The starting design is a 78-residue minibinder that lays its second and third helices against a type 1 glutamine amidotransferase from Maricaulis.

The target sequence is: MRLTLIQIDETSTRLRGKFQRYPPQFQSLFAAAGADIDWRTVLVLDGDQFPDPARLEGIVLTGSKYGVYDNPVWIKPLRDFIRAAYAARTPMLGVCFGHQIMADTLGGDVRVAPNGWQLGRQTYRFTADRPACFDELPDEIALLASHQDQVLTPPACARTFLASAGCPHAGLVYETGAAISLQPHPEFDRDYATALVGLRLGNPLNADEVAALVRRIDGPLDDLPLAQALVRCPGGA

The starting binder is: SRRRYRYLSRRERLQLEMQELAREQRRLERQLAEMEEFEESSSSSSPAIREVLKILREFLEELLRQLAAYELELQEMQ

The two are predicted to dock like this:
């Protein structure tokens, strides 16, 4: 299986020396899930031309520190790529920013959420719209999160299959059956998530909140079972 | 932006990177001081507080190693 990773951002300066860049995080997750994947990476920030999505076997869109409303110069070509991939029914998985830009591009509404940052280990429940590839997972799963923005209104062509109290539209499945997206990060490990929580000290978290979130990260995670299920989904790539 | 950096010399790009690391160093030092004060004022130490302190200290140590390496590289340049 060949997957094209659309890398939308780079690891921050504070994290670069210690943690994996975005492509290895995804590569490590899917390798641990037992998938034999021939990876290709497109770094959006370099201004490279996007490949023709109709020629791709599968697409993975990464997270980013940008909001869909920031209007960087690369966002318009990225939206065109997403529309073309969707029209072609190319298998497409969006994670975090990828989840948001897919929804925003296809008619949804993405904003800074009124309830603020969702960080660390969060629990989510599948809805009645759960794709069949997730049938072997429990009804409630735990994943790592780090986001301030959310899909507030899903596009009309998508249904919500995963939700939490803090993030009502945490998983979207699209009408084509080839596109799926997640707000949380199955590709994060616990150390990376802990680092991201620690870096939020003073903006917006106080020390009590940091300590509480870090304590929760030690709990069980369903990232690996979720990745195993995603390999079987058409839109999970 | 990446395109702006294409017109800078290697020395200039390295100096800009070092300025960013110095800003991050100061931010990390403030975060460490705040978390250390929280630990000292707490009636009980917790493993989560110790873990955060360990991670922030490791970030600062790694950042300082990066700065030292860049400083050496600048000294070796013309």
């Amino acid at each position: 299986m060949r997957l094209t990773l659309i890398q939308i951002d780079e690891t921050s300066t504070r994290l670069r020396g210690k943690f994996q860049r975005y492509p290895p995080q995804f590569q490590s997750l899917f390798a641990a899930a037992g998938a034999d994947i021939d990876w290709r990476t497109v770094l959006v920030l370099d201004g490279d031309q996007f490949p023709d999505p109709a020629r791709l076997e599968g697409i993975v869109l990464t997270g980013s520190k940008y909001g869909v409303y920031d209007n960087p110069v690369w966002i318009k070509p990225l939206r065109d790529f997403i529309r073309a991939a969707y029209a072609a029914r190319t298998p497409m998985l969006g994670v975090c920013f990828g989840h948001q830009i897919m929804a925003d591009t296809l008619g949804g509404d993405v904003r800074v959420a009124p309830n603020g940052w969702q960080l660390g280990r969060q629990t989510y429940r599948f809805t009645a719209d759960r794709p069949a590839c997730f049938d072997e997972l429990p009804d409630e799963i735990a994943l790592l999160a780090s986001h301030q923005d959310q899909v507030l209104t899903p596009p009309a062509c998508a249904r919500t299959f995963l939700a939490s109290a803090g993030c009502p539209h945490a998983g979207l499945v699209y009408e084509t059956g080839a596109a799926i997206s997640l707000q949380p990060h199955p590709e994060f490990d616990r150390d990376y998530a802990t680092a991201l929580v620690g870096l939020r000290l003073g903006n917006p978290l106080n020390a009590d909140e940091v300590a509480a979130l870090v304590r929760r990260i030690d709990g069980p995670l369903d990232d690996l079972p979720l990745a195993q299920a995603l390999v079987r989904c058409p839109g999970g790539a | 932006s990446r395109r702006r950096y294409r017109y800078l010399s290697r020395r200039e790009r390295l100096q800009l990177e070092m300025q960013e690391l110095a800003r991050e160093q100061r931010r990390l030092e403030r975060q460490l001081a705040e978390m250390e004060e929280f630990e000292e004022s707490s009636s009980s130490s917790s493993p989560a507080i110790r873990e955060v302190l360990k991670i922030l200290r490791e970030f600062l140590e790694e950042l300082l190693r990066q700065l030292a390496a860049y400083e050496l590289e600048l000294q070796e340049m013309q």

The structures and binding effects described here are a model's plausible guesses, and none has been measured.

On the binder's second helix, Q31 hydrogen-bonds to the target backbone at L199 and L201, while E34, M35 and F38 cover the target's L201, A207 and D208. On the third helix, A48, V52, I55 and F59 follow a largely nonpolar strip of the target, from V214 and V210 past A195 to L15 and F19. Binder residues E24 and E58 form salt bridges with the target's R14 and K18, respectively. Swaps always refer to the binder.

The first variant is E58T/E62G. E58 pairs with the target's K18, and E62 rests against its G17. What happens to predicted binding is that it stays put. T58 still touches K18 without the salt bridge, and G62 has no lasting contact. These glutamates seem to add little, perhaps because exposed charges are already well served by water. The starting design stays.

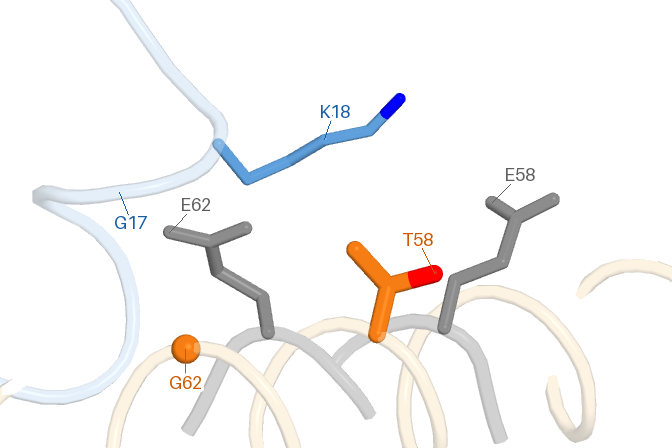
E58T/E62G beside the target's G17 and K18, with old side chains in gray, new ones in orange and target residues in blue. These views use one predicted model apiece and draw its polar contacts as dashes; the description keeps to bonds found in a majority of the models.

Next comes R2Y/R27V. R2, on the first helix, only grazes the target's L45, and R27 sits near the target's R14, another positive charge. The pair likely favors complex formation. Y2 settles against the target's V73, while V27 makes no regular contact. The gain could come from an aromatic ring meeting a nonpolar surface, from relief of charge repulsion, or from both. This becomes the best design so far.

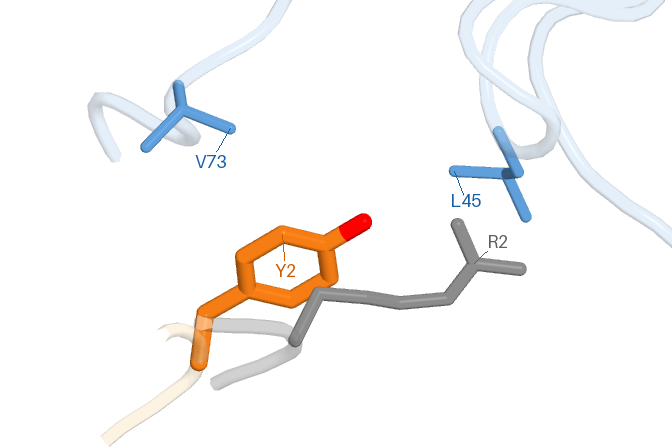
R2Y near the target's L45 and V73, with the old binder superimposed on the new pose.

In F38I/E51Y/V52I, F38 starts out against the target's A207 and D208, E51 against T194 and near the like-charged D191, and V52 against V210 and V214. With these swaps, predicted binding weakens sharply, and the model cannot place the binder reliably. Losing the ring at 38 or crowding position 52 might outweigh any charge relief at 51, but there are no dependable contacts to check. The swaps are dropped.

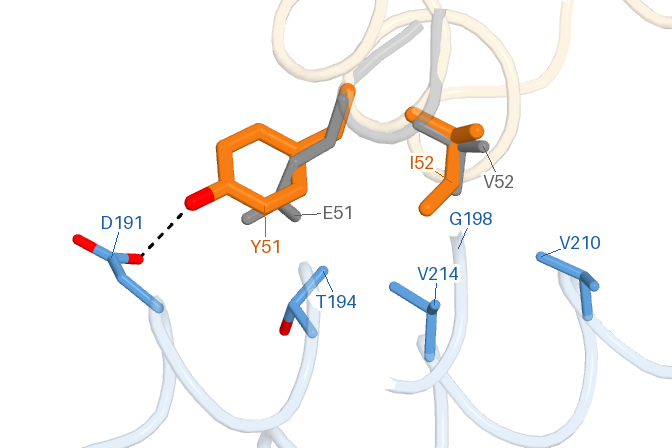
V52I and E51Y among the target's D191, T194, V210 and V214.

E24Q/I55T/Q66E alters E24, which now only brushes the target's R14, along with I55, which lies on T194 and A195, and Q66, which skims T13. This variant is predicted to engage the target less strongly than the best design so far. Q24 hydrogen-bonds to R14 and E66 still skims T13, but T55 keeps only A195. A smaller, polar side chain in the nonpolar strip is a plausible cost, and the variant is set aside.

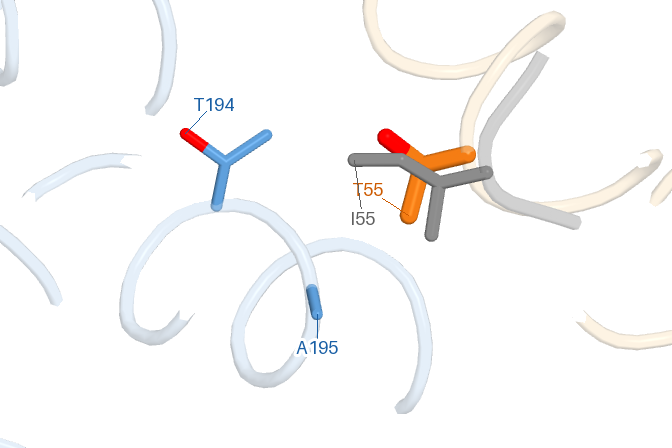
I55T beside the target's T194 and A195.

E24R/Q31M/E58D changes E24 near the target's R14, Q31 with its bonds to the target backbone, and E58 with its bridge to K18. If these swaps are built in, the target is expected to find the binder a much looser partner. No trustworthy pose emerges. Methionine cannot reproduce glutamine's hydrogen bonds, and an arginine at 24 may repel R14, so there is more than one suspect. Nothing is kept.

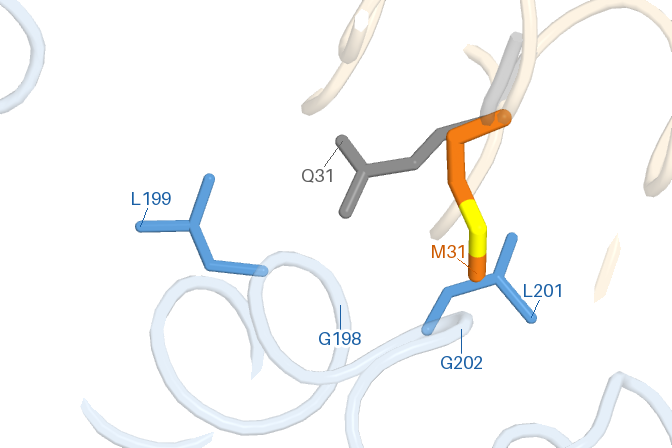
Q31M near the target's L199 and L201, with the variant superimposed on the earlier design's pose.

Q31F/I55F/F59M replaces the hydrogen-bonding Q31, I55 on the target's T194 and A195, and F59, which nestles among the target's R14, L15, F19, A195 and L199. The result is modelled as a far looser binder than the best design so far, with no well-defined placement. Phenylalanine offers no side-chain hydrogen bond at 31 and may be too bulky at 55, though the three swaps cannot be judged separately here. They are discarded.

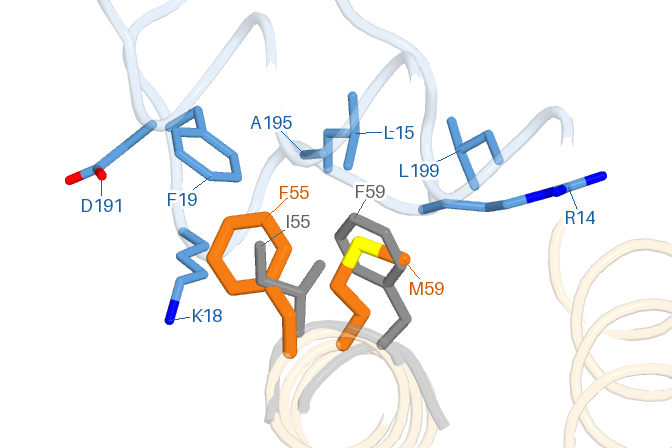
F59M and I55F near the target's L15, F19, A195 and L199.

In Q31R/E34F/Q66M, the outgoing Q31 and E34 both touch the target's L201, and Q66 lies at the fringe of T13. Predicted binding goes down. R31 leans on L199 without the backbone hydrogen bonds, F34 covers L201 and G202, and M66 sits free. The binder also shifts, gaining some third-helix contacts while M35, F38 and V52 lose their respective holds on the target's A207, D208 and V210. This suggests that Q31 helps fix the binder's position, and the variant is rejected.

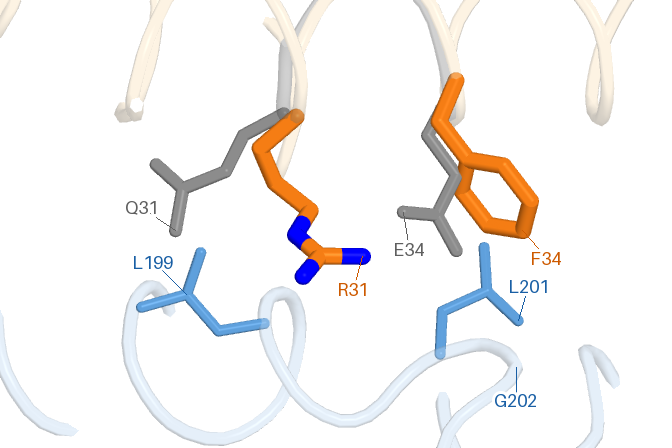
Q31R and E34F near the target's L199, L201 and G202, with the old binder superimposed on the new pose.

E24Y/A48D/I49M involves E24 at the edge of the target's R14, A48 against V214 and R215, and I49, which just reaches A211. The combination likely disfavors complex formation heavily, and the binder's position becomes uncertain. One possibility is that aspartate is hard to accommodate where alanine's methyl group meets V214, even with the positive R215 nearby. These swaps go no further.

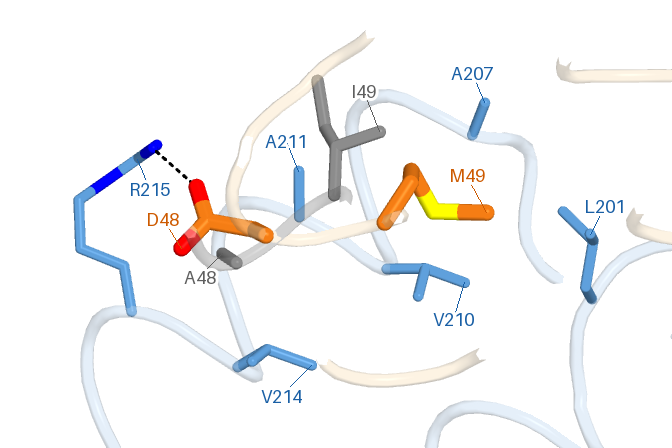
A48D and I49M near the target's A211, V214 and R215.

For E34W/M35I/S46Q, the old contacts are E34 with the target's L201, M35 with L201, A207 and V210, and a faint one between the loop residue S46 and R215. With this set, computed binding weakens. W34 spreads over L201, G202 and N206, but I35 falls short of V210 and Q46 has no stable partner. Methionine's reach may matter more than the area a tryptophan adds at the rim. The best design so far is unchanged.

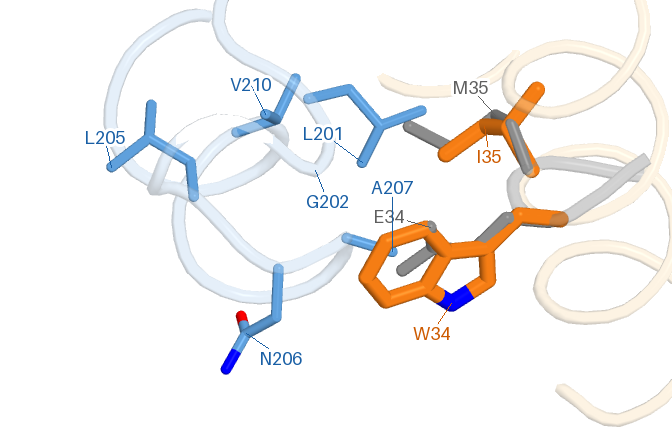
E34W and M35I near the target's L201, G202, N206, A207 and V210.

E34M/F38G/V52A replaces E34 on the target's L201, F38 on A207 and D208, and V52 on V210 and V214. The variant is predicted to engage the target far less strongly than the best design so far, and it yields no convincing pose. Shrinking positions 38 and 52 probably strips away nonpolar packing, and glycine may also loosen the helix. It is not taken forward.

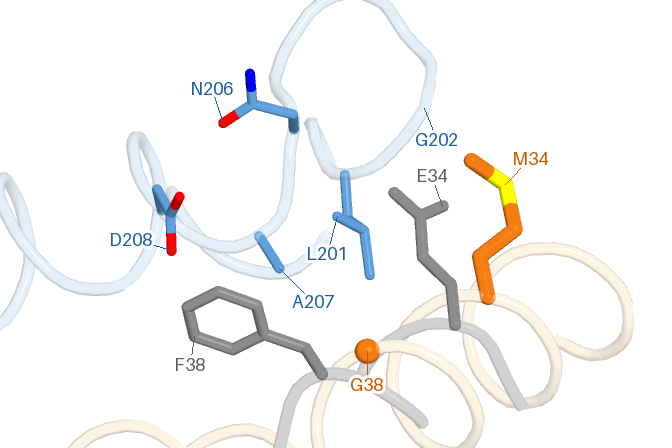
E34M and F38G near the target's L201, A207 and D208.

In R6A/F59M/L63M, neither R6 nor L63 has a regular target contact, while F59 occupies the patch formed by the target's R14, L15, F19, A195 and L199. With these built in, the target should find the binder a much tighter partner, according to the prediction. M59 keeps all of phenylalanine's neighbors, M63 reaches R14, and A6 stays clear. The binder's I55 also gains the target's D191, and L56 gains G198. Flexible methionines may let the third helix seat more closely, although no single swap can claim the credit. F59M's presence here also suggests that Q31F or I55F caused the earlier loss. This is now the best design so far.

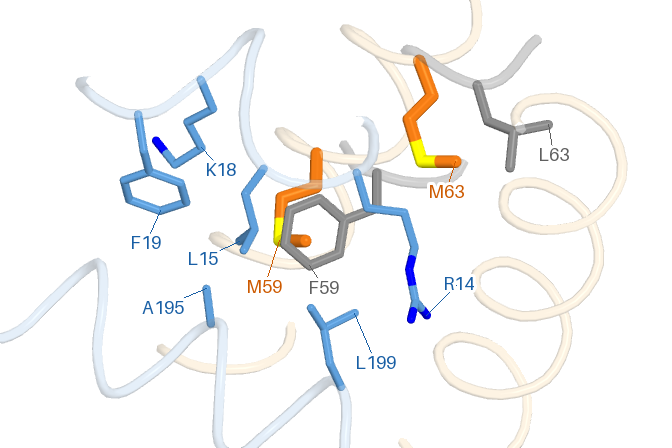
F59M and L63M among the target's R14, L15, F19, A195 and L199.

R4Y/Y5I changes two first-helix residues that have no sustained contact with the target. The result is computed to be about as tight a binder as the best design so far. Neither new side chain finds the target, which probably explains the indifference, despite added contacts from the binder's E20 to the target's T13 and from M59 to K18. The swaps are not adopted.

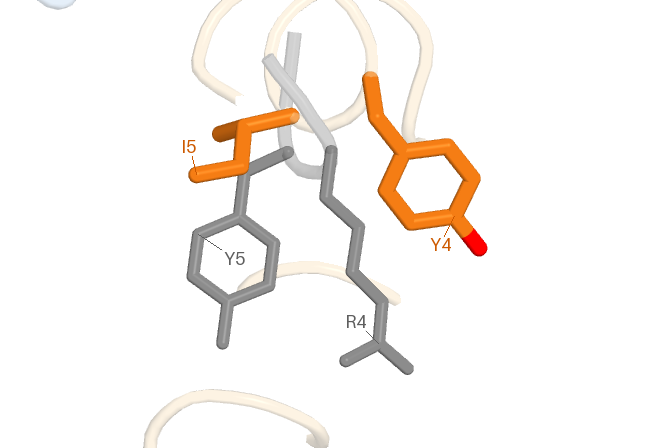
R4Y and Y5I, with the old binder superimposed on the new pose and no target residue close enough to draw.

R4Y/E58Q combines a swap at the noncontacting R4 with one at E58, the partner of the target's K18. Predicted binding stays about where it was. Y4 remains away from the target, and Q58 touches K18 with a hydrogen bond in place of the salt bridge. As with threonine earlier, position 58 appears not to need a charge. The best design so far stands.

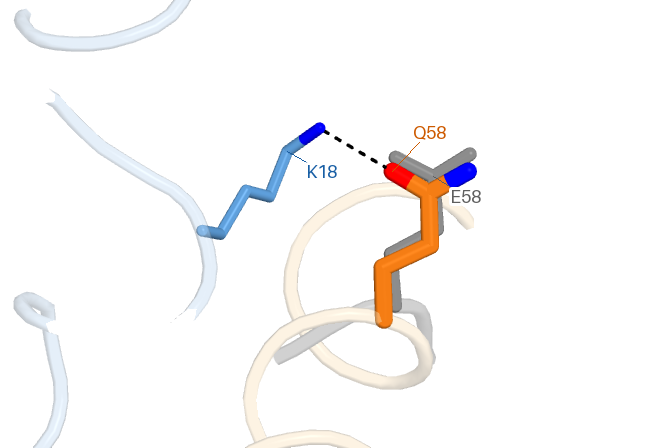
E58Q beside the target's K18.

Y2L/E34L/A48G starts from Y2, now tucked against the target's L45, G47, V73 and W74, from E34 on L201, and from A48 on V214 and R215. These swaps likely disfavor complex formation by a wide margin. L2 loses its patch entirely, while L34 and G48 scarcely reach their predecessors' partners. Thinner packing at separate sites is a reasonable explanation, and it fits a useful role for the tyrosine ring. The variant is dropped.

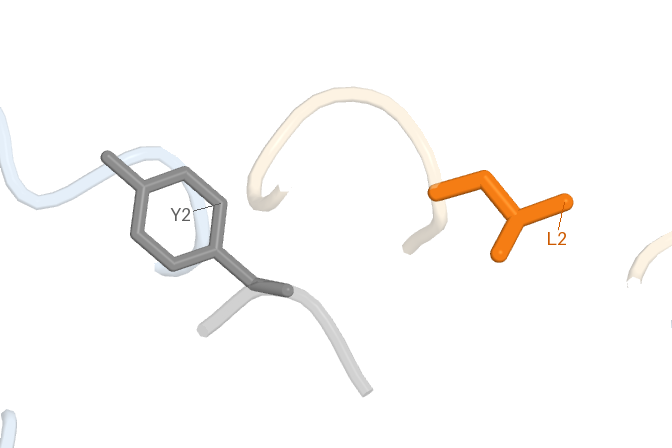
Y2L, with the old binder superimposed on the new pose and no target residue near enough to show.

E24L/V52T changes E24, which rests on the target's R14, and V52, which lies on V210 and V214. With this pair, modelled binding weakens greatly. L24 still touches R14, but T52 leaves both valines for T194. Threonine is close to valine in shape, so its hydroxyl may be unwelcome on that nonpolar surface, though losing the negative charge near R14 could also contribute. Neither swap is kept.

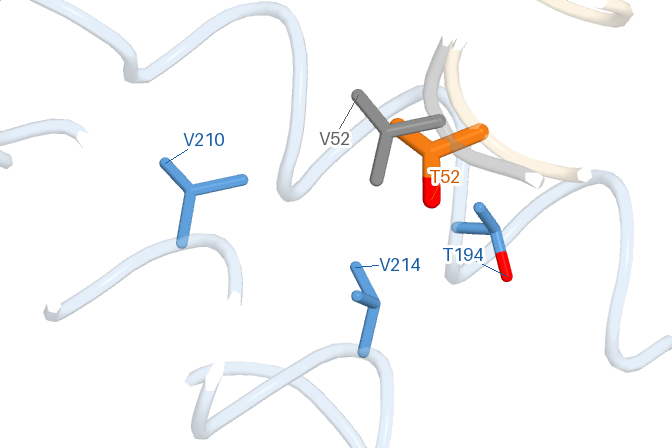
V52T near the target's T194, V210 and V214.

The best design overall carries R2Y/R6A/R27V/F59M/L63M. It is predicted to bind much more strongly than the starting design, and its interface is modelled with confidence.

Its sequence is: SYRRYAYLSRRERLQLEMQELAREQRVLERQLAEMEEFEESSSSSSPAIREVLKILREMLEEMLRQLAAYELELQEMQ

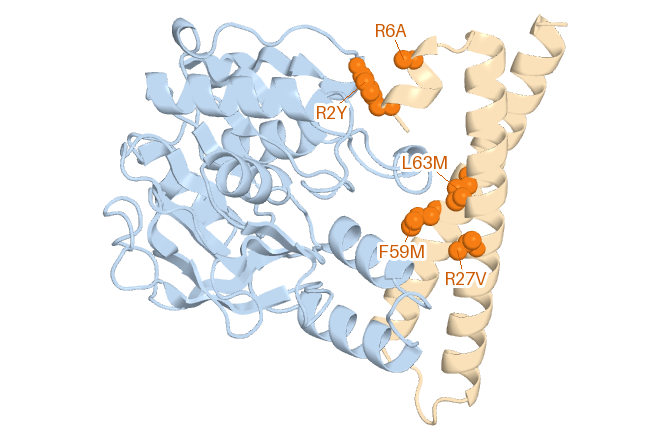
The final complex, with the target in pale blue, the binder in pale orange and side chains that differ from the start as orange spheres.

The predictions favor a well-fitted nonpolar face on the binder's third helix, though the swaps came in groups and each position's role is inferred. That face has a small alanine at 48 and valine at 52 against the target's V214 and V210, isoleucine at 55 over T194 and A195, and methionines at 59 and 63 around the patch containing R14, L15, F19 and L199. On the second helix, they favor glutamine at 31 to bond with the target backbone, a long methionine at 35 and an aromatic ring at 38 over the target's A207, and glutamates at 24 and 34 beside its R14 and L201. A tyrosine at binder position 2 adds a separate foothold around the target's V73 and W74.

Binder positions 4, 5, 58 and 62 appear forgiving. The predictions argue against polar side chains in the nonpolar strip, shrinking or enlarging its well-fitted residues, giving up Q31's hydrogen bonds, and placing positive charge near the target's R14. Extra bulk at binder position 34 adds contacts, but no variant carrying it is predicted to bind better.